# Side-chain replacements in a nanobody against a Ruminococcus mobilization protein

The starting design was a 121-residue nanobody modelled on a helical surface of a plasmid mobilization protein from Ruminococcus. The target sequence may represent one domain of that protein.

Target: MRADYDLKNKKTSITMTDEDYSIIERKARLKGMKISPYMVDCAVHNDDKLTPEIKAKIQTIINEACSIVSQYDRAAAEYIHEEGKKIWSW

Starting nanobody: QVQLVESGGGLVQAGGSLRLSCAASGFTSNPQVNHWYRQAPGKEREWVAAIDNLGGDTHYADSVKGRFTISRDNAKNTVYLQMNSLKPEDTAVYYCNVLIYLGRGEFEEYWGQGTQVTVSS

Modelled complex:
Amino acid sequence: MRADYDLKNKKTSITMTDEDYSIIERKARLKGMKISPYMVDCAVHNDDKLTPEIKAKIQTIINEACSIVSQYDRAAAEYIHEEGKKIWSW
Amino acid sequence: QVQLVESGGGLVQAGGSLRLSCAASGFTSNPQVNHWYRQAPGKEREWVAAIDNLGGDTHYADSVKGRFTISRDNAKNTVYLQMNSLKPEDTAVYYCNVLIYLGRGEFEEYWGQGTQVTVSS
Repeated sequence: MRADYDLKNKKTSITMTDEDYSIIERKARLKGMKISPYMVDCAVHNDDKLTPEIKAKIQTIINEACSIVSQYDRAAAEYIHEEGKKIWSW
Repeated sequence: QVQLVESGGGLVQAGGSLRLSCAASGFTSNPQVNHWYRQAPGKEREWVAAIDNLGGDTHYADSVKGRFTISRDNAKNTVYLQMNSLKPEDTAVYYCNVLIYLGRGEFEEYWGQGTQVTVSS
């Protein structure tokens, strides 16, 4: 018998498309998790995501760094910009 | 003195289109990111779209993806928001915003006065 602090005592049913199931299952597998605990983990931690306003501030810093670097090495500046804009996927 | 002036708002039927403009003046140059925000009556201001002025990459709120397109004409210092397939939920005052990084952790942020968009059902 599980200890009370480990007990999963709330249940709900969720209906989704086959496509959504496949995406969620793949992401869960990449993290080494089963699908249900993966979905719970994502929902519980969703508030930790960066807001668009914060992403915009980070992007302005990256763009200023790229402007400076481009005076010395344009290829490096382009690399920094391409990697930096990935923050919008966070 | 820096100014941002929005225009192009108005009354439109659902399913229609509008193009908003944000003309910038007084900047010495080096705009880094431009935004559109909107605020409906009784609601908090909501981010809508951004354009990264280095490379021209664009980003959108989920509620407007596929319907709105942000763009920039650097020669005119003007940012646009093309709004298609408009819905009554898009009714708001739309604001443009410029964010400039000054270095050393400091930012300047400028707002326009807003333009009203009203979408009737």

All structures and binding changes were computed, and none was measured in the lab. Residues are numbered sequentially along each chain, not by an antibody scheme.

The nanobody's CDR1 lay against target Ala56, Gln59, Thr60, Asn63 and Glu64. CDR2 reached from target Gln59 and Asn63 to Cys66, His81, Lys85 and Trp88, while CDR3 covered target Lys57, Thr60, Ile61 and Glu64. In the framework, Tyr37 met target Glu53, and Trp47 met target Pro52 and Trp88.

Each step made replacements in the nanobody and was compared with the parent, the best design up to that point.

## Leu54 to Ile, Tyr101 to Pro and Phe107 to Ser

In CDR2, Leu54 packed against target Asn63, Cys66 and His81, with a backbone hydrogen bond to His81. In CDR3, Tyr101 touched target Ile61 and Glu64, and Phe107 touched Lys57, Thr60 and Ile61.

Predicted affinity was about the same, and the parent was kept. Ile54 retained only its packing on target Asn63 and His81, Pro101 reached only Glu64, and Ser107 made no lasting contact. Nanobody Gln32 gained packing on target Glu64, but the contacts did not explain why so many losses were tolerated.

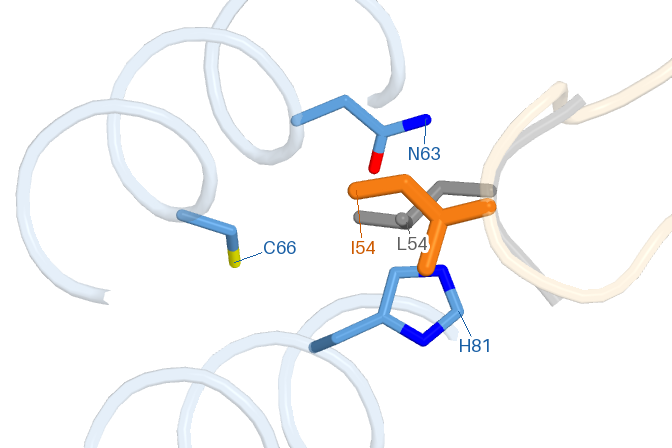
Leu54 to Ile beside target Asn63, Cys66 and His81, with the old side chain in gray, the new one in orange and target residues in blue. Here and below, any dashes link polar atoms that lie close in one sampled model; some don't hold up in repeat predictions, and the text doesn't count them.

## Tyr101 to Phe

This replacement removed the hydroxyl from the ring lying on target Ile61 and Glu64. The variant ranked level with the parent and was set aside. Phe101 kept both neighbours, suggesting that the hydroxyl contributed little.

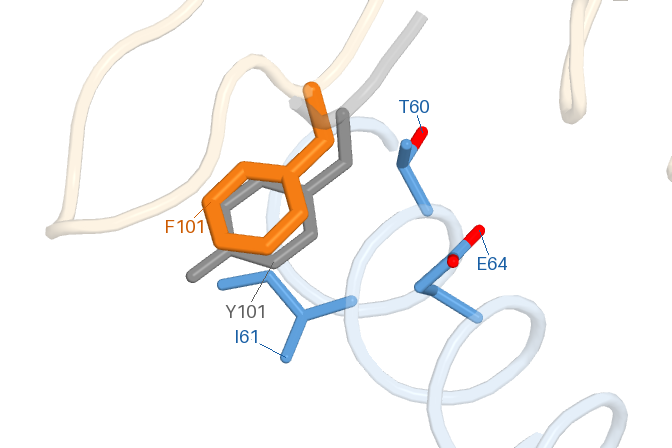
Tyr101 to Phe with target Thr60, Ile61 and Glu64.

## Val33 to Ala

Val33, in CDR1, packed against target Gln59. Shortening it brought no clear predicted change, so valine stayed. Ala33 only grazed target Thr60, and nanobody Gln32 lost its hydrogen bonds to target Asn63 and Glu64. These interactions apparently counted for little in the starting design.

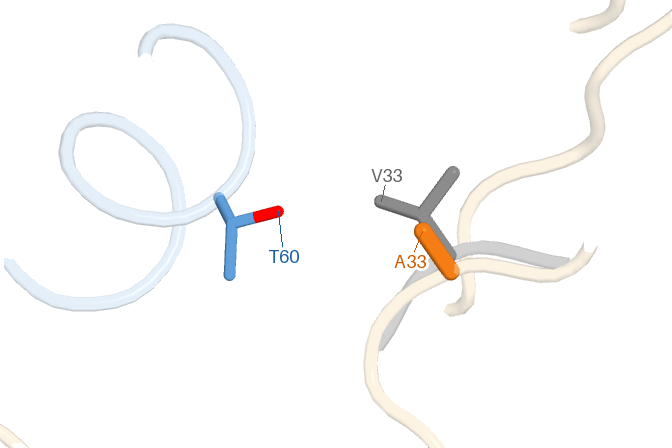
Val33 to Ala near target Thr60, with the old binder laid onto the new pose.

## Tyr101 to Val

A small branched side chain replaced the ring that touched target Ile61 and Glu64. Predicted affinity held steady, and the parent remained. Val101 touched only Glu64, and nanobody Phe107 lost contact with target Lys57. An aromatic ring therefore seemed dispensable at position 101.

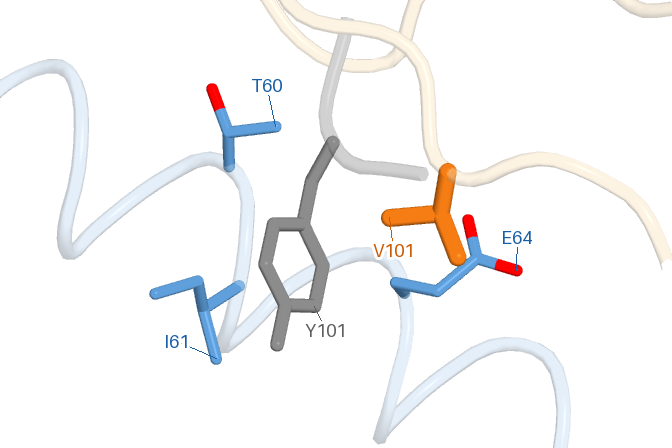
Tyr101 to Val beside target Thr60, Ile61 and Glu64.

## Pro31 to Asn

Pro31, in CDR1, had no consistent contact with the target. Its replacement gave a predicted gain and was carried forward.

Asn31 packed on target Thr60 and hydrogen-bonded to the Thr60 backbone and to Glu64, while neighbouring Gln32 gave up its contacts in that area. Nanobody Val33, Tyr37 and Ala50 gained contacts with target Ala56, Glu53 and Trp88, respectively. Unlike proline, asparagine can donate hydrogen bonds, which probably suited this polar patch.

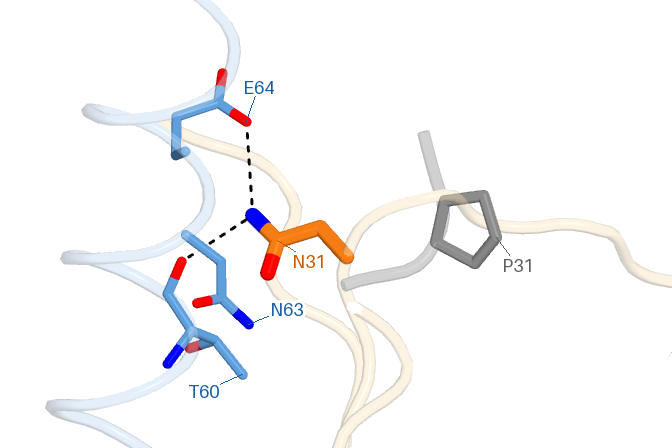
Pro31 to Asn with target Thr60, Asn63 and Glu64.

## Tyr101 to Glu

In the new parent, Tyr101 rested on target Thr60, Ile61 and Glu64. The glutamate variant ranked lower and was dropped. It could not be placed reliably on the target, so its contacts were unknown. Since uncharged replacements had been tolerated here, a negative charge near target Glu64 was a plausible cause.

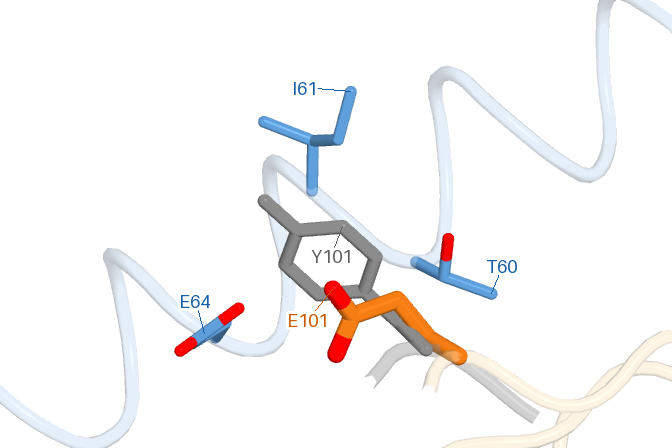
Tyr101 to Glu alongside target Thr60, Ile61 and Glu64.

## Phe107 to Val

Phe107 lay against target Lys57 and Ile61. Predicted affinity was lower with valine, and phenylalanine was retained. No dependable pose emerged. Reduced nonpolar coverage may have mattered, although serine had been tolerated here alongside other replacements in the starting design, so size alone was an incomplete explanation.

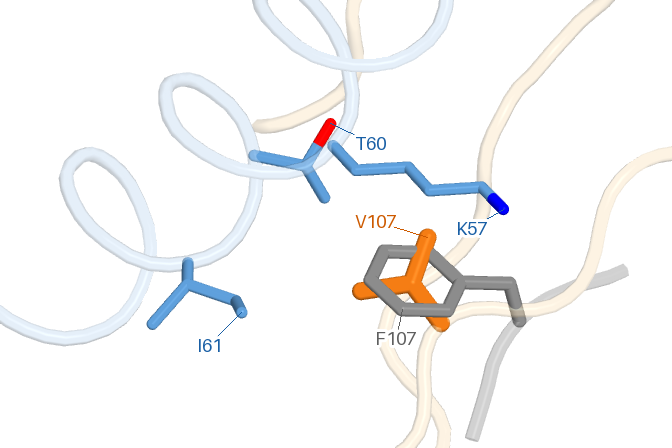
Phe107 to Val next to target Lys57, Thr60 and Ile61.

## Asp57 to Glu, Leu99 to Asp and Phe107 to Ile

Nanobody Asp57, in CDR2, formed a salt bridge with target Lys85. In CDR3, Leu99 packed on target Ala56, Lys57 and Thr60, and Phe107 on Lys57 and Ile61.

The combination ranked about equal to the parent and was not adopted. Glu57 preserved the salt bridge, Asp99 traded packing for a salt bridge with target Lys57, and Ile107 kept the ring's partners. Nanobody Asn31 gained hydrogen bonds to target Asn63 and Ser67, while Trp47 and His59 lost interactions with target Trp88. These changes may have offset one another.

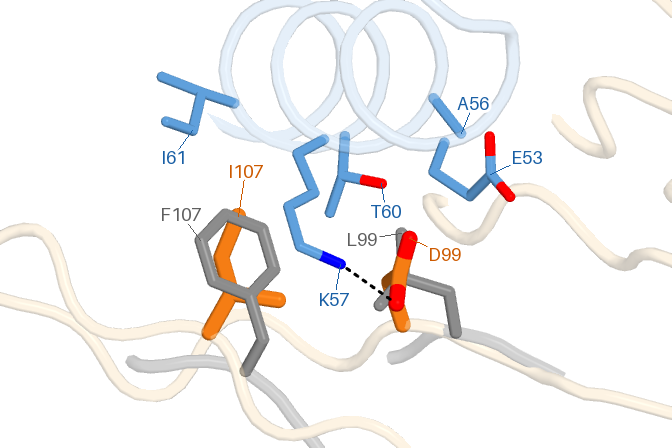
Leu99 to Asp and Phe107 to Ile among target Glu53, Ala56, Lys57, Thr60 and Ile61.

## Asn31 to Phe

Asn31 packed on target Thr60 and hydrogen-bonded to its backbone and to Glu64. Phenylalanine brought a predicted loss, so asparagine stayed. The variant's pose was too uncertain to interpret, but a bulky ring could not have supplied the amide's hydrogen bonds and may have crowded the site.

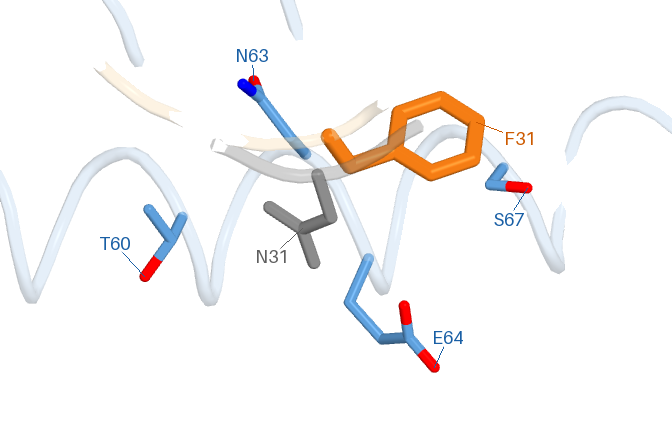
Asn31 to Phe with target Thr60, Asn63, Glu64 and Ser67, the variant laid onto the earlier design's pose.

## Gly55 to Trp

Gly55, in CDR2, made only glancing contact with target His81. The tryptophan variant ranked higher and became the parent.

Trp55 packed on target Cys66, Glu78 and His81. Nanobody Asp57 gained a hydrogen bond to target His81, while Leu54 lost its contacts there. The added packing may have helped, but so might replacing a flexible glycine, and this step could not separate the two effects.

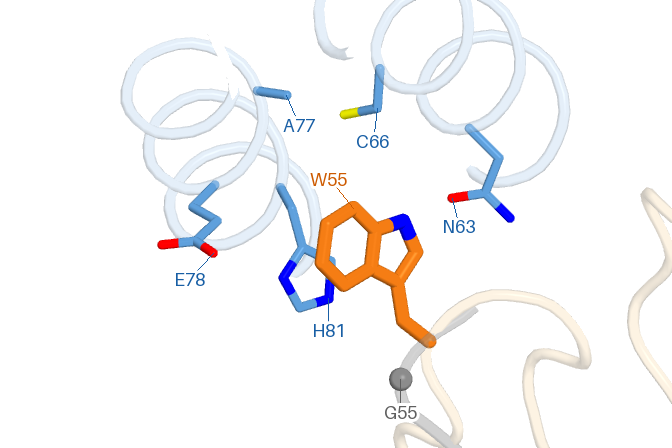
Gly55 to Trp beside target Asn63, Cys66, Ala77, Glu78 and His81.

## Gln32 to Leu

By now Gln32, in CDR1, only brushed target Thr60. Leucine left predicted affinity essentially unchanged and was not kept. It made the same faint contact, consistent with a position at the margin of the interface.

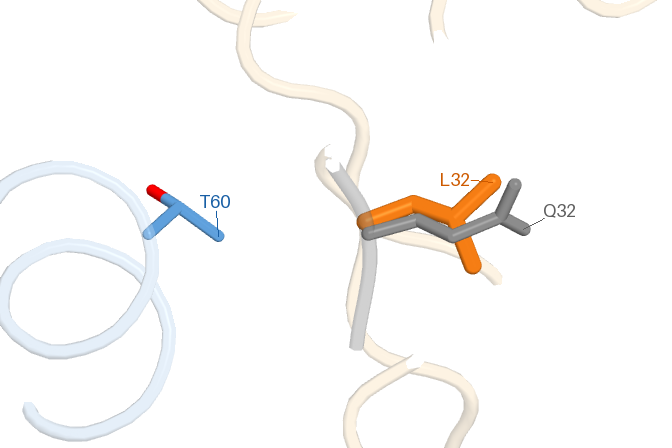
Gln32 to Leu near target Thr60.

## Trp55 to Ser

A small polar side chain replaced the indole covering target Cys66, Glu78 and His81. The result was a near tie in the ranking, and tryptophan remained.

Ser55 scarcely reached target His81, but nanobody Asn31 gained a hydrogen bond to target Asn63, and Val33 and His35 gained packing on target Trp88. Either those contacts compensated, or the earlier predicted gain owed more to removing glycine than to adding bulk.

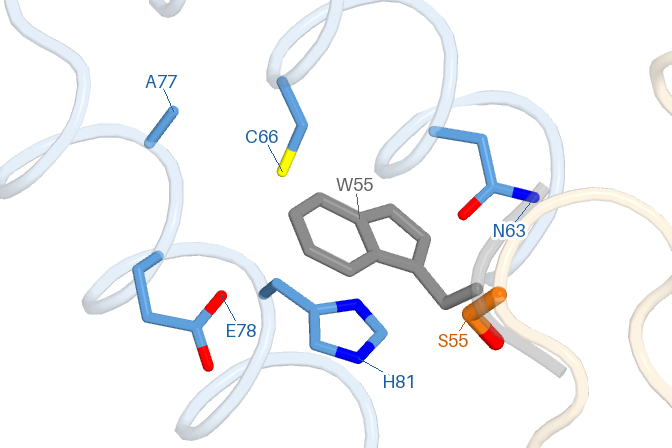
Trp55 to Ser with target Asn63, Cys66, Ala77, Glu78 and His81.

## Val33 to Ile

Val33 now packed against target Ala56 and Gln59. Predicted affinity was higher with isoleucine, which was carried forward.

Ile33 kept both partners and also reached target Thr60, while nanobody Asn31 and Trp55 gained hydrogen bonds to target Asn63. Because alanine had been neutral earlier, valine may have been too short to contribute much, with the extra carbon of isoleucine completing the fit against the helix.

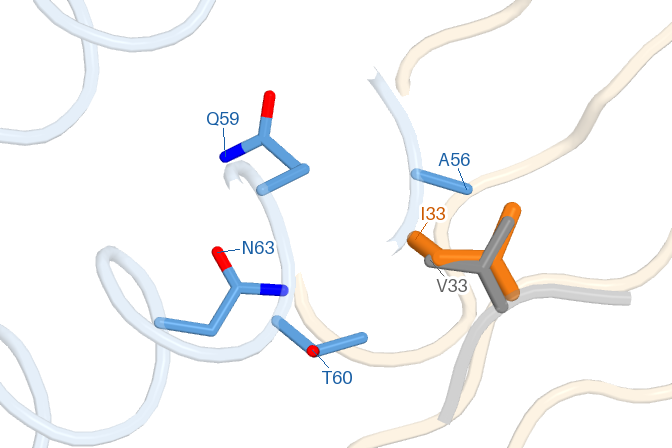
Val33 to Ile against target Ala56, Gln59, Thr60 and Asn63.

## His35 to Phe, Trp55 to Val and Phe107 to Tyr

His35, in CDR1, lightly touched target Pro52, Ala56 and Trp88. Trp55 hydrogen-bonded to target Asn63 and packed on Cys66 and His81, and Phe107 lay on target Lys57 and Ile61.

Together the replacements caused a large predicted loss and were discarded. Phe35 packed more fully on the same neighbours, and Val55 kept only target His81. Tyr107 packed on target Lys57 and hydrogen-bonded to its backbone, but left Ile61. The lost contacts may have outweighed the new ones, though no single replacement could be blamed.

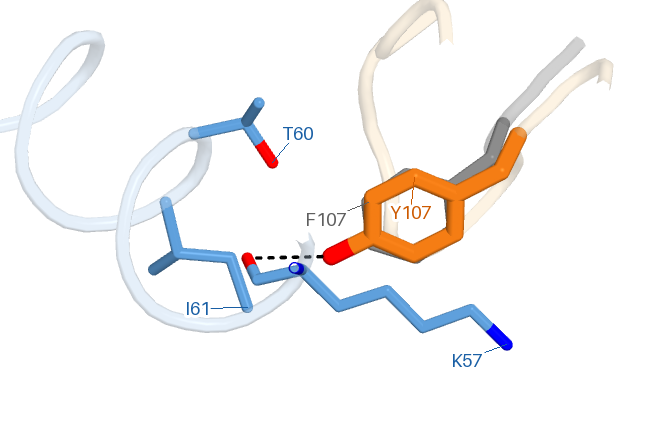
Phe107 to Tyr with target Lys57, Thr60 and Ile61.

## Phe107 to Leu

An aliphatic side chain took the place of the ring on target Lys57 and Ile61. This variant ranked lower, leaving the parent in place.

Leu107 touched target Lys57 and Thr60 but not Ile61, which also lost contact with nanobody Tyr101. Nanobody Ile33 left target Thr60 and, with His35, gained packing on Trp88. Uncovering Ile61 may have been costly in this parent, although the starting design had tolerated it in the first step.

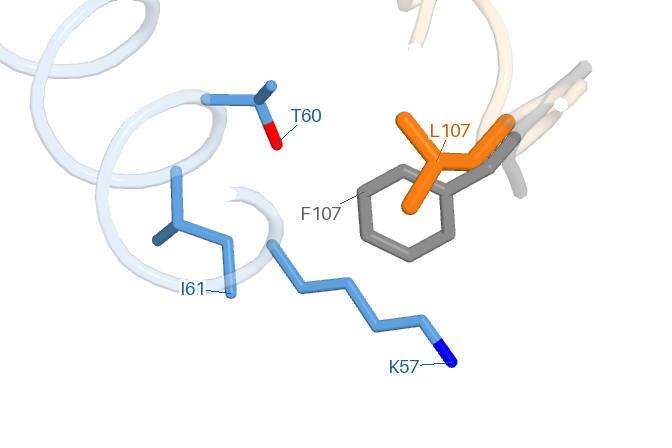
Phe107 to Leu beside target Lys57, Thr60 and Ile61.

## His35 to Leu, Leu99 to Ile and Phe107 to Trp

His35 skimmed target Pro52, Ala56 and Trp88. Leu99 packed on target Ala56 and Lys57, and Phe107 on Lys57 and Ile61.

The combination produced a predicted gain and was adopted. Leu35 touched target Pro52 and Trp88 only lightly, and Ile99 shifted to Glu53. Trp107 kept target Lys57 and Ile61 and added a hydrogen bond to Thr60, while nanobody Ile33 gained packing on target Trp88. An indole offers both a broad face and a hydrogen-bond donor, which may have suited this site, but the individual contributions were not isolated.

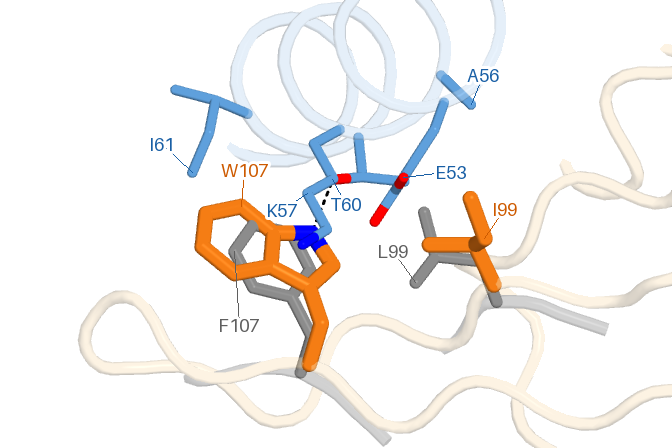
Phe107 to Trp and Leu99 to Ile among target Glu53, Ala56, Lys57, Thr60 and Ile61.

## The resulting design

The best design carried Pro31 to Asn, Val33 to Ile, His35 to Leu, Gly55 to Trp, Leu99 to Ile and Phe107 to Trp. It ranked far higher than the start, and its predicted interface was of moderate confidence.

Final nanobody: QVQLVESGGGLVQAGGSLRLSCAASGFTSNNQINLWYRQAPGKEREWVAAIDNLWGDTHYADSVKGRFTISRDNAKNTVYLQMNSLKPEDTAVYYCNVIIYLGRGEWEEYWGQGTQVTVSS

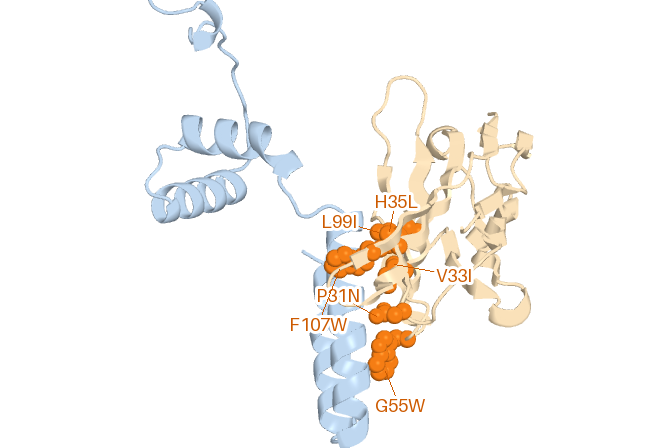
The whole final complex, with the target in pale blue, the binder in pale orange and side chains that differ from the start as orange spheres.

## What the predictions favored at this target

The interface centred on the target helix running from Ala56 to Glu64. At nanobody position 31, the predictions favored a small amide that hydrogen-bonded to target Thr60, Asn63 and Glu64. At 33 they favored isoleucine, packed among target Ala56, Gln59, Thr60 and Trp88. Position 107 did best with a large aromatic side chain spanning target Lys57 and Ile61, although tryptophan was tested only together with Leu35 and Ile99.

Position 55 did better with tryptophan than glycine near target Cys66 and His81, but serine did about as well as tryptophan. Position 101 tolerated several uncharged side chains, and 32 accepted leucine. The final design also kept an acid at 57 paired with target Lys85, and Trp47, Ala50 and His59 against target Trp88, though none was tested alone.

The predictions disfavored phenylalanine at 31, glutamate at 101, valine or leucine at 107, and the combination of Phe35, Val55 and Tyr107. Nanobody Glu109 remained close to target Glu53, a possible repulsion that no step examined.